An antibody Fv against a HEPN domain-containing protein

The starting design is an antibody Fv that lies across a patch of helices and connecting loops on a HEPN domain-containing protein from Alphaproteobacteria. The structures and binding effects described here are all computed predictions, not measurements.

Target: MVAVADEYRLSASLLLRNGRPREPRSRAPFRMVAIHAVELYLNAFLLHSGHAAGQVRGLQHNLAARADLACEFGLSLRKRTREHLHAMARSREFLITRYVPSGTSLSEINRLQATLAEVAQKVSAAI

Starting design: VH: EVQLVESGGGLVQPKGSLKLSCAASGFTFNVNRMNWVRQAPGKGLEWVARIFSKQNDYATYYADSVKDRFTISRDDSQSMLYLQMNNLKTEDTAMYYCVRTSPKRRRGGGPTVDYYWGQGTLVTVSA VL: DIQMTQSTSSLSASLGDRVTISCRASQDVGFLLNWYQQKPDGTVKVLIYYISNLQSGVPSRFSGSGSGTDYSLTISNLEQEDIATYFCQQSLNSPPTFGGGTKLEIK

Co-folded model of the target and the binder:
């Protein structure tokens, strides 16, 4: 699971470099892939903690629920990262990035990069 | 034996303040996520606030109905949970419960999360 | 917010009966559905977590089932100590939310 998440994280880095700062739509591929990578890392941690695959799939795309469970079972995430994961779940950013991205409901690029980097590092170190 | 003992409830006038305490014993307090849940007379249960452990930078979350009026805090050295309630309203009248969640590993089974509730402290807000 | 509805607020049954308490969520809550028992003295305990898993020390006459938006708690062979109010609760979305409760009384 972590290996697949690593591939998505590497792909997100490439997509970010191909984005154009004054064209919001050019960053949409990065956002989609980065959010998915975060989900996959959290899934890997939940499976490592002993949760059944069916239970993890039953969380749908709820990053807040995933993060809360992961932290309950020992994952250490900083406050800003946890708050960001909750904000993305509340706004349903995973749906927005798939259909029609708008600037007012999307995460800042730097925030999303920081969240992905921390989740990747913390999950990889804990497994 | 696990114990959660709430105190600090009582009668208070609207716009007043009150601080609830929860004394915890019989477990390692500083690694647990803690919550306040309330029940208005004749009504159901309502989650009020949550605070994470130091591992997660003591991140806090509040119900919209109490946000900016209530503050959840903890003192890990004394195994105490607190709820500072300011600008109280009659709709804040309720029994307030201190609630711990604790992950557990079962022998030969999947993970579980134990929930332990205190006995509650009554807050009455009336003129 | 996810709304949790327990359409039956009060239920009367005889000792030894099999009773079922229903809970409906306003949307799919995955596996993050719990059941709590509140005794008449106000004490609250978790009975069932993750839809169907019994908390340690809970009698096997309690069981939970459901998926999607529809969940139920079943008590077989009702006993006097089962006089209580029963709440369902979701924790998939923040804030966690509870049903309105079903008060169980013995005839």
């Amino acid at each position: 699971m972590v290996a697949v998440a690593d591939e998505y994280r590497l792909s997100a880095s490439l997509l970010l470099r191909n984005g154009r700062p004054r064209e919001p739509r050019s960053r949409a591929p990065f956002r989609m892939v980065a959010i998915h990578a975060v989900e996959l890392y959290l899934n890997a941690f939940l499976l490592h903690s002993g949760h059944a695959a069916g239970q993890v799939r039953g969380l749908q795309h709820n990053l807040a629920a995933r993060a809360d469970l992961a932290c309950e079972f020992g994952l250490s995430l900083r406050k800003r990262t946890r708050e960001h994961l909750h904000a993305m779940a509340r706004s349903r950013e995973f749906l927005i990035t798939r259909y029609v991205p708008s600037g007012t409901s999307l995460s800042e690029i730097n925030r999303l990069q920081a969240t992905l980097a921390e989740v990747a590092q913390k999950v990889s170190a804990a497994i | 034996e696990v114990q959660l003992v709430e105190s600090g409830g009582g009668l208070v006038q609207p716009k007043g303040s009150l601080k609830l305490s929860c004394a915890a014993s019989g477990f390692t307090f500083n690694v647990n996520r803690m919550n306040w849940v309330r029940q208005a007379p004749g009504k159901g249960l309502e989650w009020v606030a949550r605070i994470f452990s130091k591992q997660n930078d003591y991140a806090t979350y509040y119900a919209d109905s109490v946000k900016d009026r209530f503050t959840i805090s903890r003192d890990d050295s004394q195994s105490m949970l607190y709820l500072q309630m300011n600008n109280l309203k009659t709709e804040d009248t309720a029994m307030y419960y201190c609630v711990r969640t604790s992950p557990k590993r079962r022998r030969g089974g999947g993970p579980t999360v134990d929930y332990y509730w205190g006995q509650g402290t009554l807050v009455t807000v009336s003129a | 917010d996810i709304q949790m509805t327990q359409s039956t607020s009060s239920l009367s049954a005889s000792l030894g009966d099999r009773v079922t308490i229903s809970c409906r969520a306003s949307q799919d809550v995955g596996f993050l559905l719990n059941w709590y028992q509140q005794k008449p003295d106000g004490t609250v305990k978790v009975l069932i977590y993750y839809i169907s898993n019994l908390q340690s020390g809970v009698p096997s006459r309690f069981s939970g089932s459901g998926s999607g938006t529809d969940y139920s708690l079943t008590i077989s062979n009702l006993e006097q100590e089962d006089i209580a109010t029963y709440f369902c609760q979701q924790s998939l979305n923040s804030p966690p939310t509870f049903g309105g409760g079903t008060k169980l009384e013995i005839k």

Numbering runs sequentially along each chain, with no antibody scheme, and binder residues are marked heavy or light. In the middle of the site, target E72 makes a salt bridge with heavy R33 and a hydrogen bond with heavy T101, while heavy P103, P111 and V113 of CDR-H3 gather around target F73. CDR-H2 follows the target loop from G74 toward K79, largely through hydrogen bonds to its backbone. The light chain covers target Q55, L59, Q60 and N62.

The first mutant, heavy D57E with light S94Y, is a better predicted binder than the start. The longer glutamate keeps the hydrogen bond to the backbone of target K79 and also lies against R78. In CDR-L3, where serine had no steady partner, tyrosine hydrogen-bonds to target D68 and packs against D68 and H86. Extra reach may help at either position, and both mutations pass into the running best.

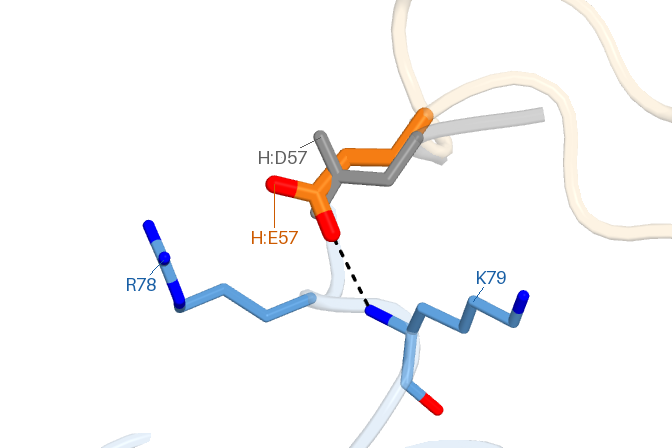
Heavy D57E beside target R78 and K79, with the old side chain gray, the new one orange and target residues blue. Only one of the repeated predictions is pictured each time, with dashes for its possible hydrogen bonds; the description keeps to bonds found in a majority of the models.

Heavy P103L is computed to be unfavorable. Leucine meets target E72 and F73 just as proline does, so the contacts offer no explanation, though the larger side chain may be harder to accommodate.

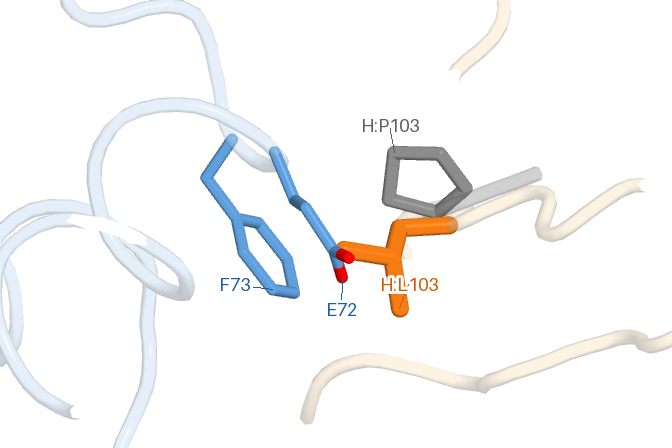
Heavy P103L beside target E72 and F73.

With heavy R33Q/F52P and light Y94R, computed binding goes down sharply. The mutant cannot be placed on the target with confidence, so we know only what it gives up: the arginine paired with target E72, the phenylalanine against D68 and C71, and the tyrosine against D68 and H86. Any of these losses could be responsible.

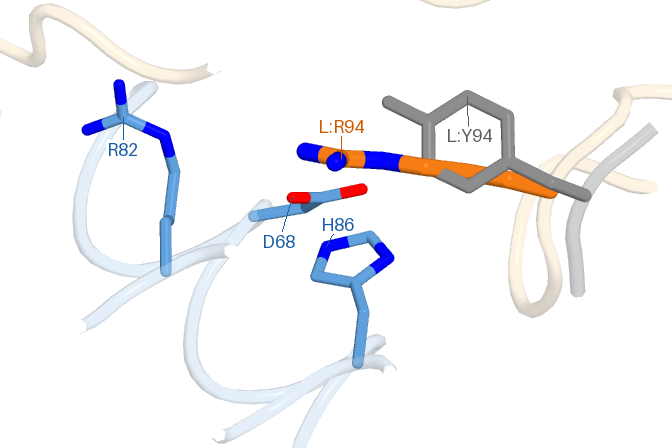
Light Y94R, laid onto the earlier design's pose, with target D68, R82 and H86.

Light L92N/Y94H is a far poorer predicted binder, again without a reliable pose. Light L92 had offered a nonpolar surface to target L59 and N62, which asparagine would imitate poorly, and histidine may fall short of tyrosine's reach to target D68. The two effects cannot be separated.

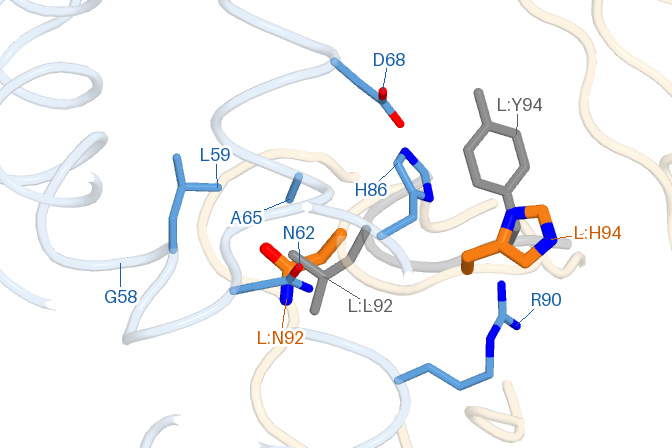
Light L92N/Y94H among target residues including L59, N62, D68 and H86.

Heavy P103A is expected to help a great deal and joins the running best. Alanine still touches target E72 and F73, and the differences appear elsewhere. Heavy T101 now packs against target E72, heavy R105 against target H48 and heavy Y61 against target R82, while light L92 loses its packing with target N62. Given the leucine result, a small side chain free of proline's ring probably lets CDR-H3 settle more closely.

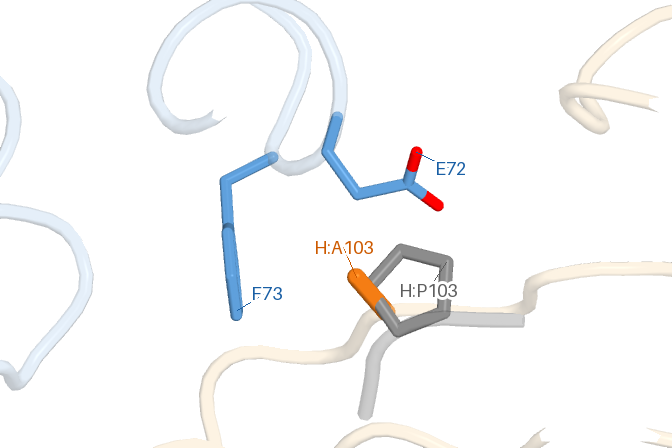
Heavy P103A beside target E72 and F73.

Heavy Q55K leaves computed binding about level and is not kept. Lysine reproduces glutamine's hydrogen bond to the backbone of target G74 and its packing along G74 and S76. The bond to target S76 comes from the binder's main chain and also survives.

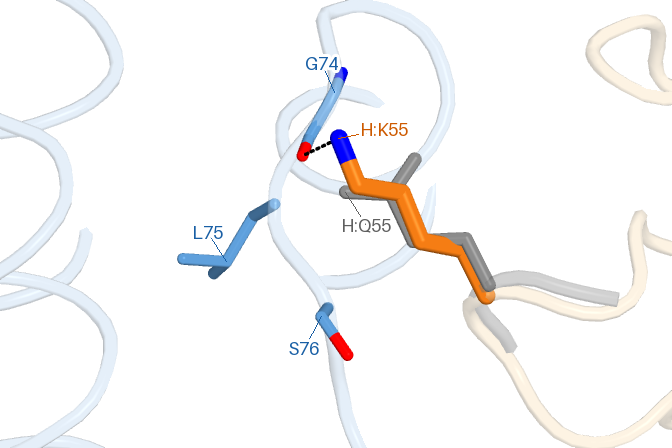
Heavy Q55K beside target G74, L75 and S76.

Heavy R33I/Q55K with light G30A is computed to be favorable, and all three mutations are carried forward. Isoleucine rests against target E72 where arginine made a salt bridge, and heavy R50 takes over that bridge, so the carboxylate keeps a countercharge. Heavy T101 stops packing against target E72, as does heavy F52 against target D68. Heavy K55 retains the glutamine's contacts, and light A30 only grazes target G58 and L59. Since the lysine was neutral alone, the rearrangement around target E72 is a plausible cause, but no mutant isolates it.

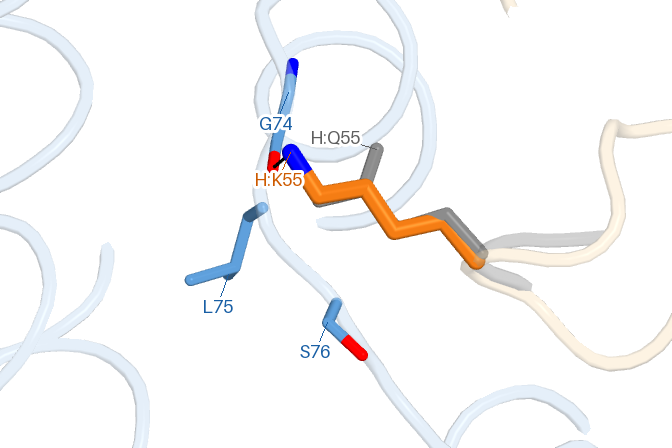
Heavy Q55K in the triple mutant, with target G74, L75 and S76.

Heavy F52Y with light F31T is expected to hurt. The tyrosine stays on target C71 but leaves R82. Light F31 had spread over target H51, Q55, L59 and L69, and threonine trades that coverage for a hydrogen bond to Q55. The hydrogen bonds from light Y50 to target H51 and from light Y94 to target D68 also go. Closer packing by light A30 and heavy T101 apparently does not compensate.

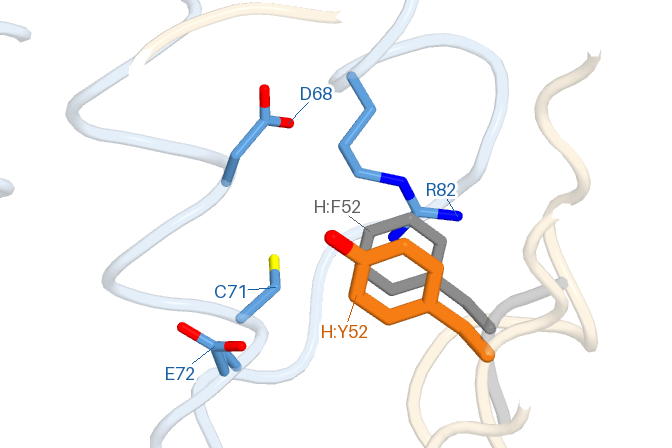
Heavy F52Y with target D68, C71, E72 and R82.

For heavy E57Q/P111E, computed binding goes down. In the running best, heavy E57 forms a salt bridge with target R78 and a hydrogen bond to the K79 backbone; neutral glutamine merely brushes this basic stretch, and neighbouring heavy residues lose their packing against target R82. Heavy E111 keeps proline's contacts with target G50, H51 and F73. That points toward the lost charge, although removing the proline could also matter.

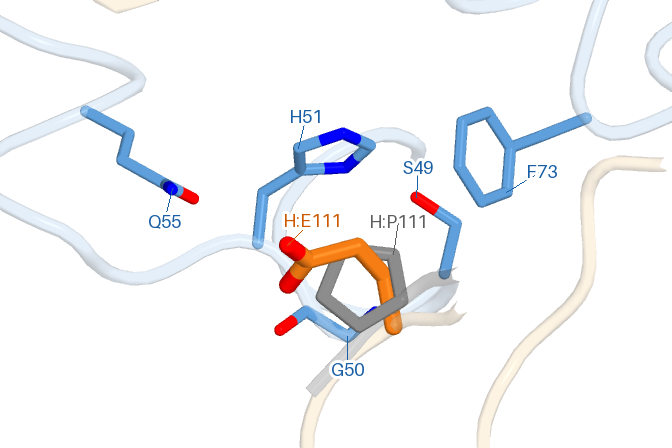
Heavy P111E with target S49, G50, H51, Q55 and F73.

Heavy G109D is predicted to be neutral, and the running best stands. The glycine only skims target G50 and the aspartate finds no lasting partner, as fits a position at the edge of the interface.

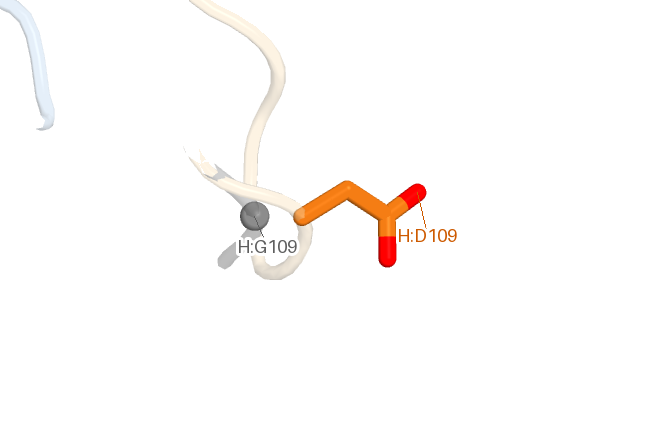
Heavy G109D, with no target residue near enough to draw.

Heavy K55F/R105E is computed to be strongly unfavorable. The Fv adopts a different pose, in which heavy F55 lies on target H48, S49 and G50, away from the loop that lysine held. Heavy R105 had hydrogen-bonded to target H48 and packed against H48 and S49, whereas the glutamate ends up loosely near target G54 and Q55. Either mutation could drive the shift.

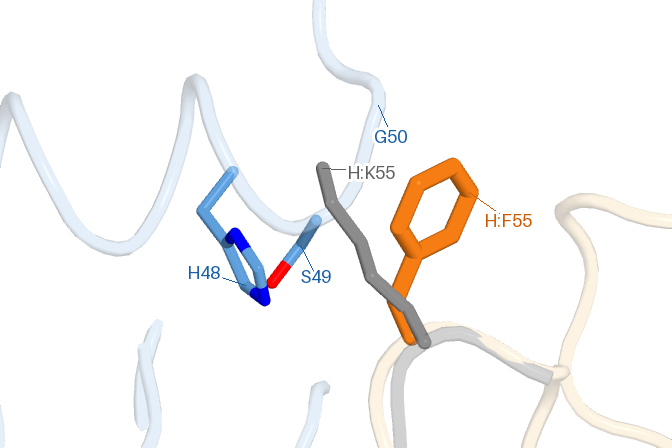
Heavy K55F with target H48, S49 and G50, the old binder laid onto the new pose.

Heavy G109T with light F31Y makes little difference to computed binding and is set aside. Threonine, like aspartate before it, has no stable contact. The tyrosine preserves most of phenylalanine's packing and hydrogen-bonds to target H51, while light Y50 loses its own bond to that histidine and light L32 takes over contact with target L69. It looks like an even exchange.

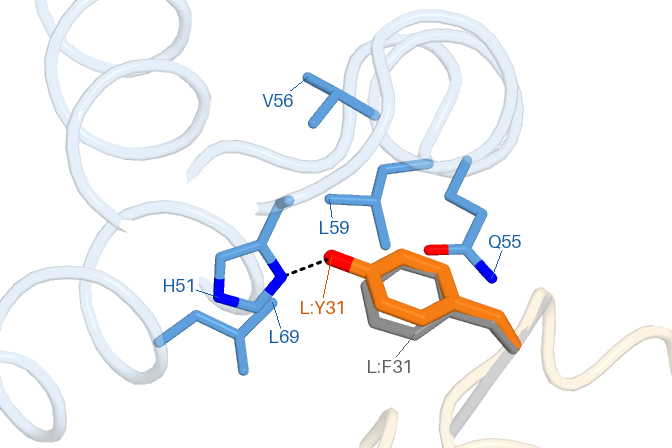
Light F31Y with target H51, Q55, V56, L59 and L69.

Heavy F52L/R105P is expected neither to help nor to hurt, so the running best is unchanged. Leucine loses target C71 and scarcely reaches R82, and heavy N56 and E57 shed some packing. Proline gives up target H48 but sits against S49 and F73, and heavy R106 gains a main-chain hydrogen bond with the backbone of target S49. Gains in CDR-H3 may offset losses in CDR-H2.

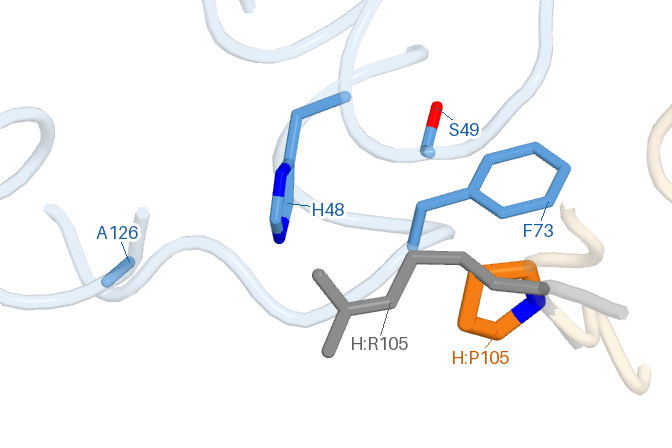
Heavy R105P with target H48, S49, F73 and A126.

Light L32Y is a poorer predicted binder. Leucine was only just in reach of target L59 and L69, and tyrosine packs against both as well as H51. Across the interface, however, heavy N56, E57 and R105 lose packing with target R82, K79 and H48, respectively. Bulk here may ease the heavy chain away from its seat.

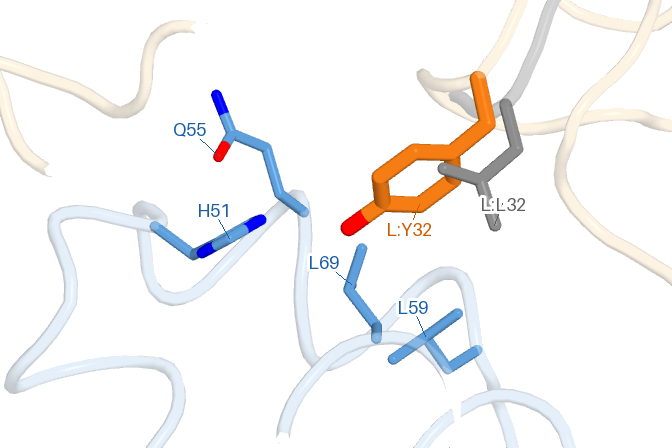
Light L32Y with target H51, Q55, L59 and L69.

With heavy R105L and light L32D, computed binding goes down steeply. Heavy L105 stays against target H48 and S49 but cannot make arginine's hydrogen bond. Light D32 has no steady contact, and light Y94 loses its bond to target D68. A carboxylate near the nonpolar target L59 and L69 is probably costly, though its share of the drop is unknown.

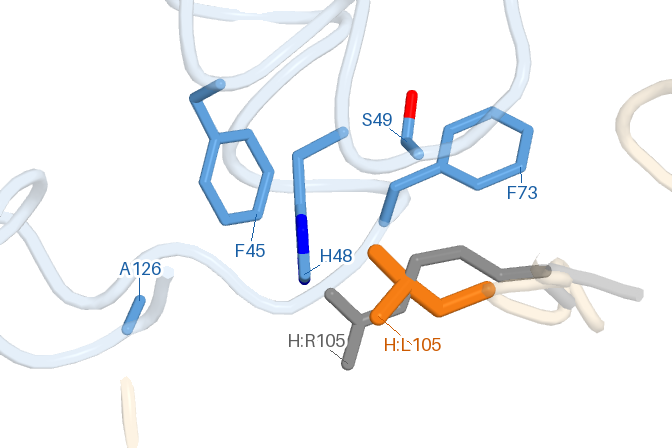
Heavy R105L with target F45, H48, S49, F73 and A126.

The best design overall carries heavy R33I/Q55K/D57E/P103A and light G30A/S94Y. It is a far better predicted binder than the start, with a confidently modelled interface.

Final design: VH: EVQLVESGGGLVQPKGSLKLSCAASGFTFNVNIMNWVRQAPGKGLEWVARIFSKKNEYATYYADSVKDRFTISRDDSQSMLYLQMNNLKTEDTAMYYCVRTSAKRRRGGGPTVDYYWGQGTLVTVSA VL: DIQMTQSTSSLSASLGDRVTISCRASQDVAFLLNWYQQKPDGTVKVLIYYISNLQSGVPSRFSGSGSGTDYSLTISNLEQEDIATYFCQQSLNYPPTFGGGTKLEIK

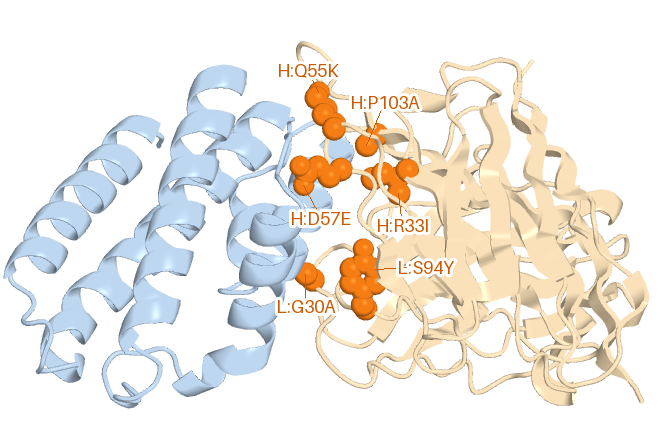
The final complex, with the target pale blue, the binder pale orange and side chains that differ from the start as orange spheres.

Against this target, the predictions favor a close fit around its E72 and F73, with a small alanine at heavy 103, the clearest single gain, and nonpolar support from heavy I33, P111 and V113. They favor complementary charges, heavy R50 for target E72 and heavy E57 for target R78, and a long hydrogen-bond donor, glutamine or lysine, at heavy 55. On the light chain they favor tyrosine at 94 for target D68 and H86, and an aromatic ring at 31 over target H51, Q55 and L59. Several of these preferences rest on combined mutations. Heavy 109 tolerates the changes tried but offers no predicted gain. The predictions argue against added bulk at heavy 103 or light 32 and, less certainly, against an acid at light 32, neutralizing heavy E57 or replacing light Y94.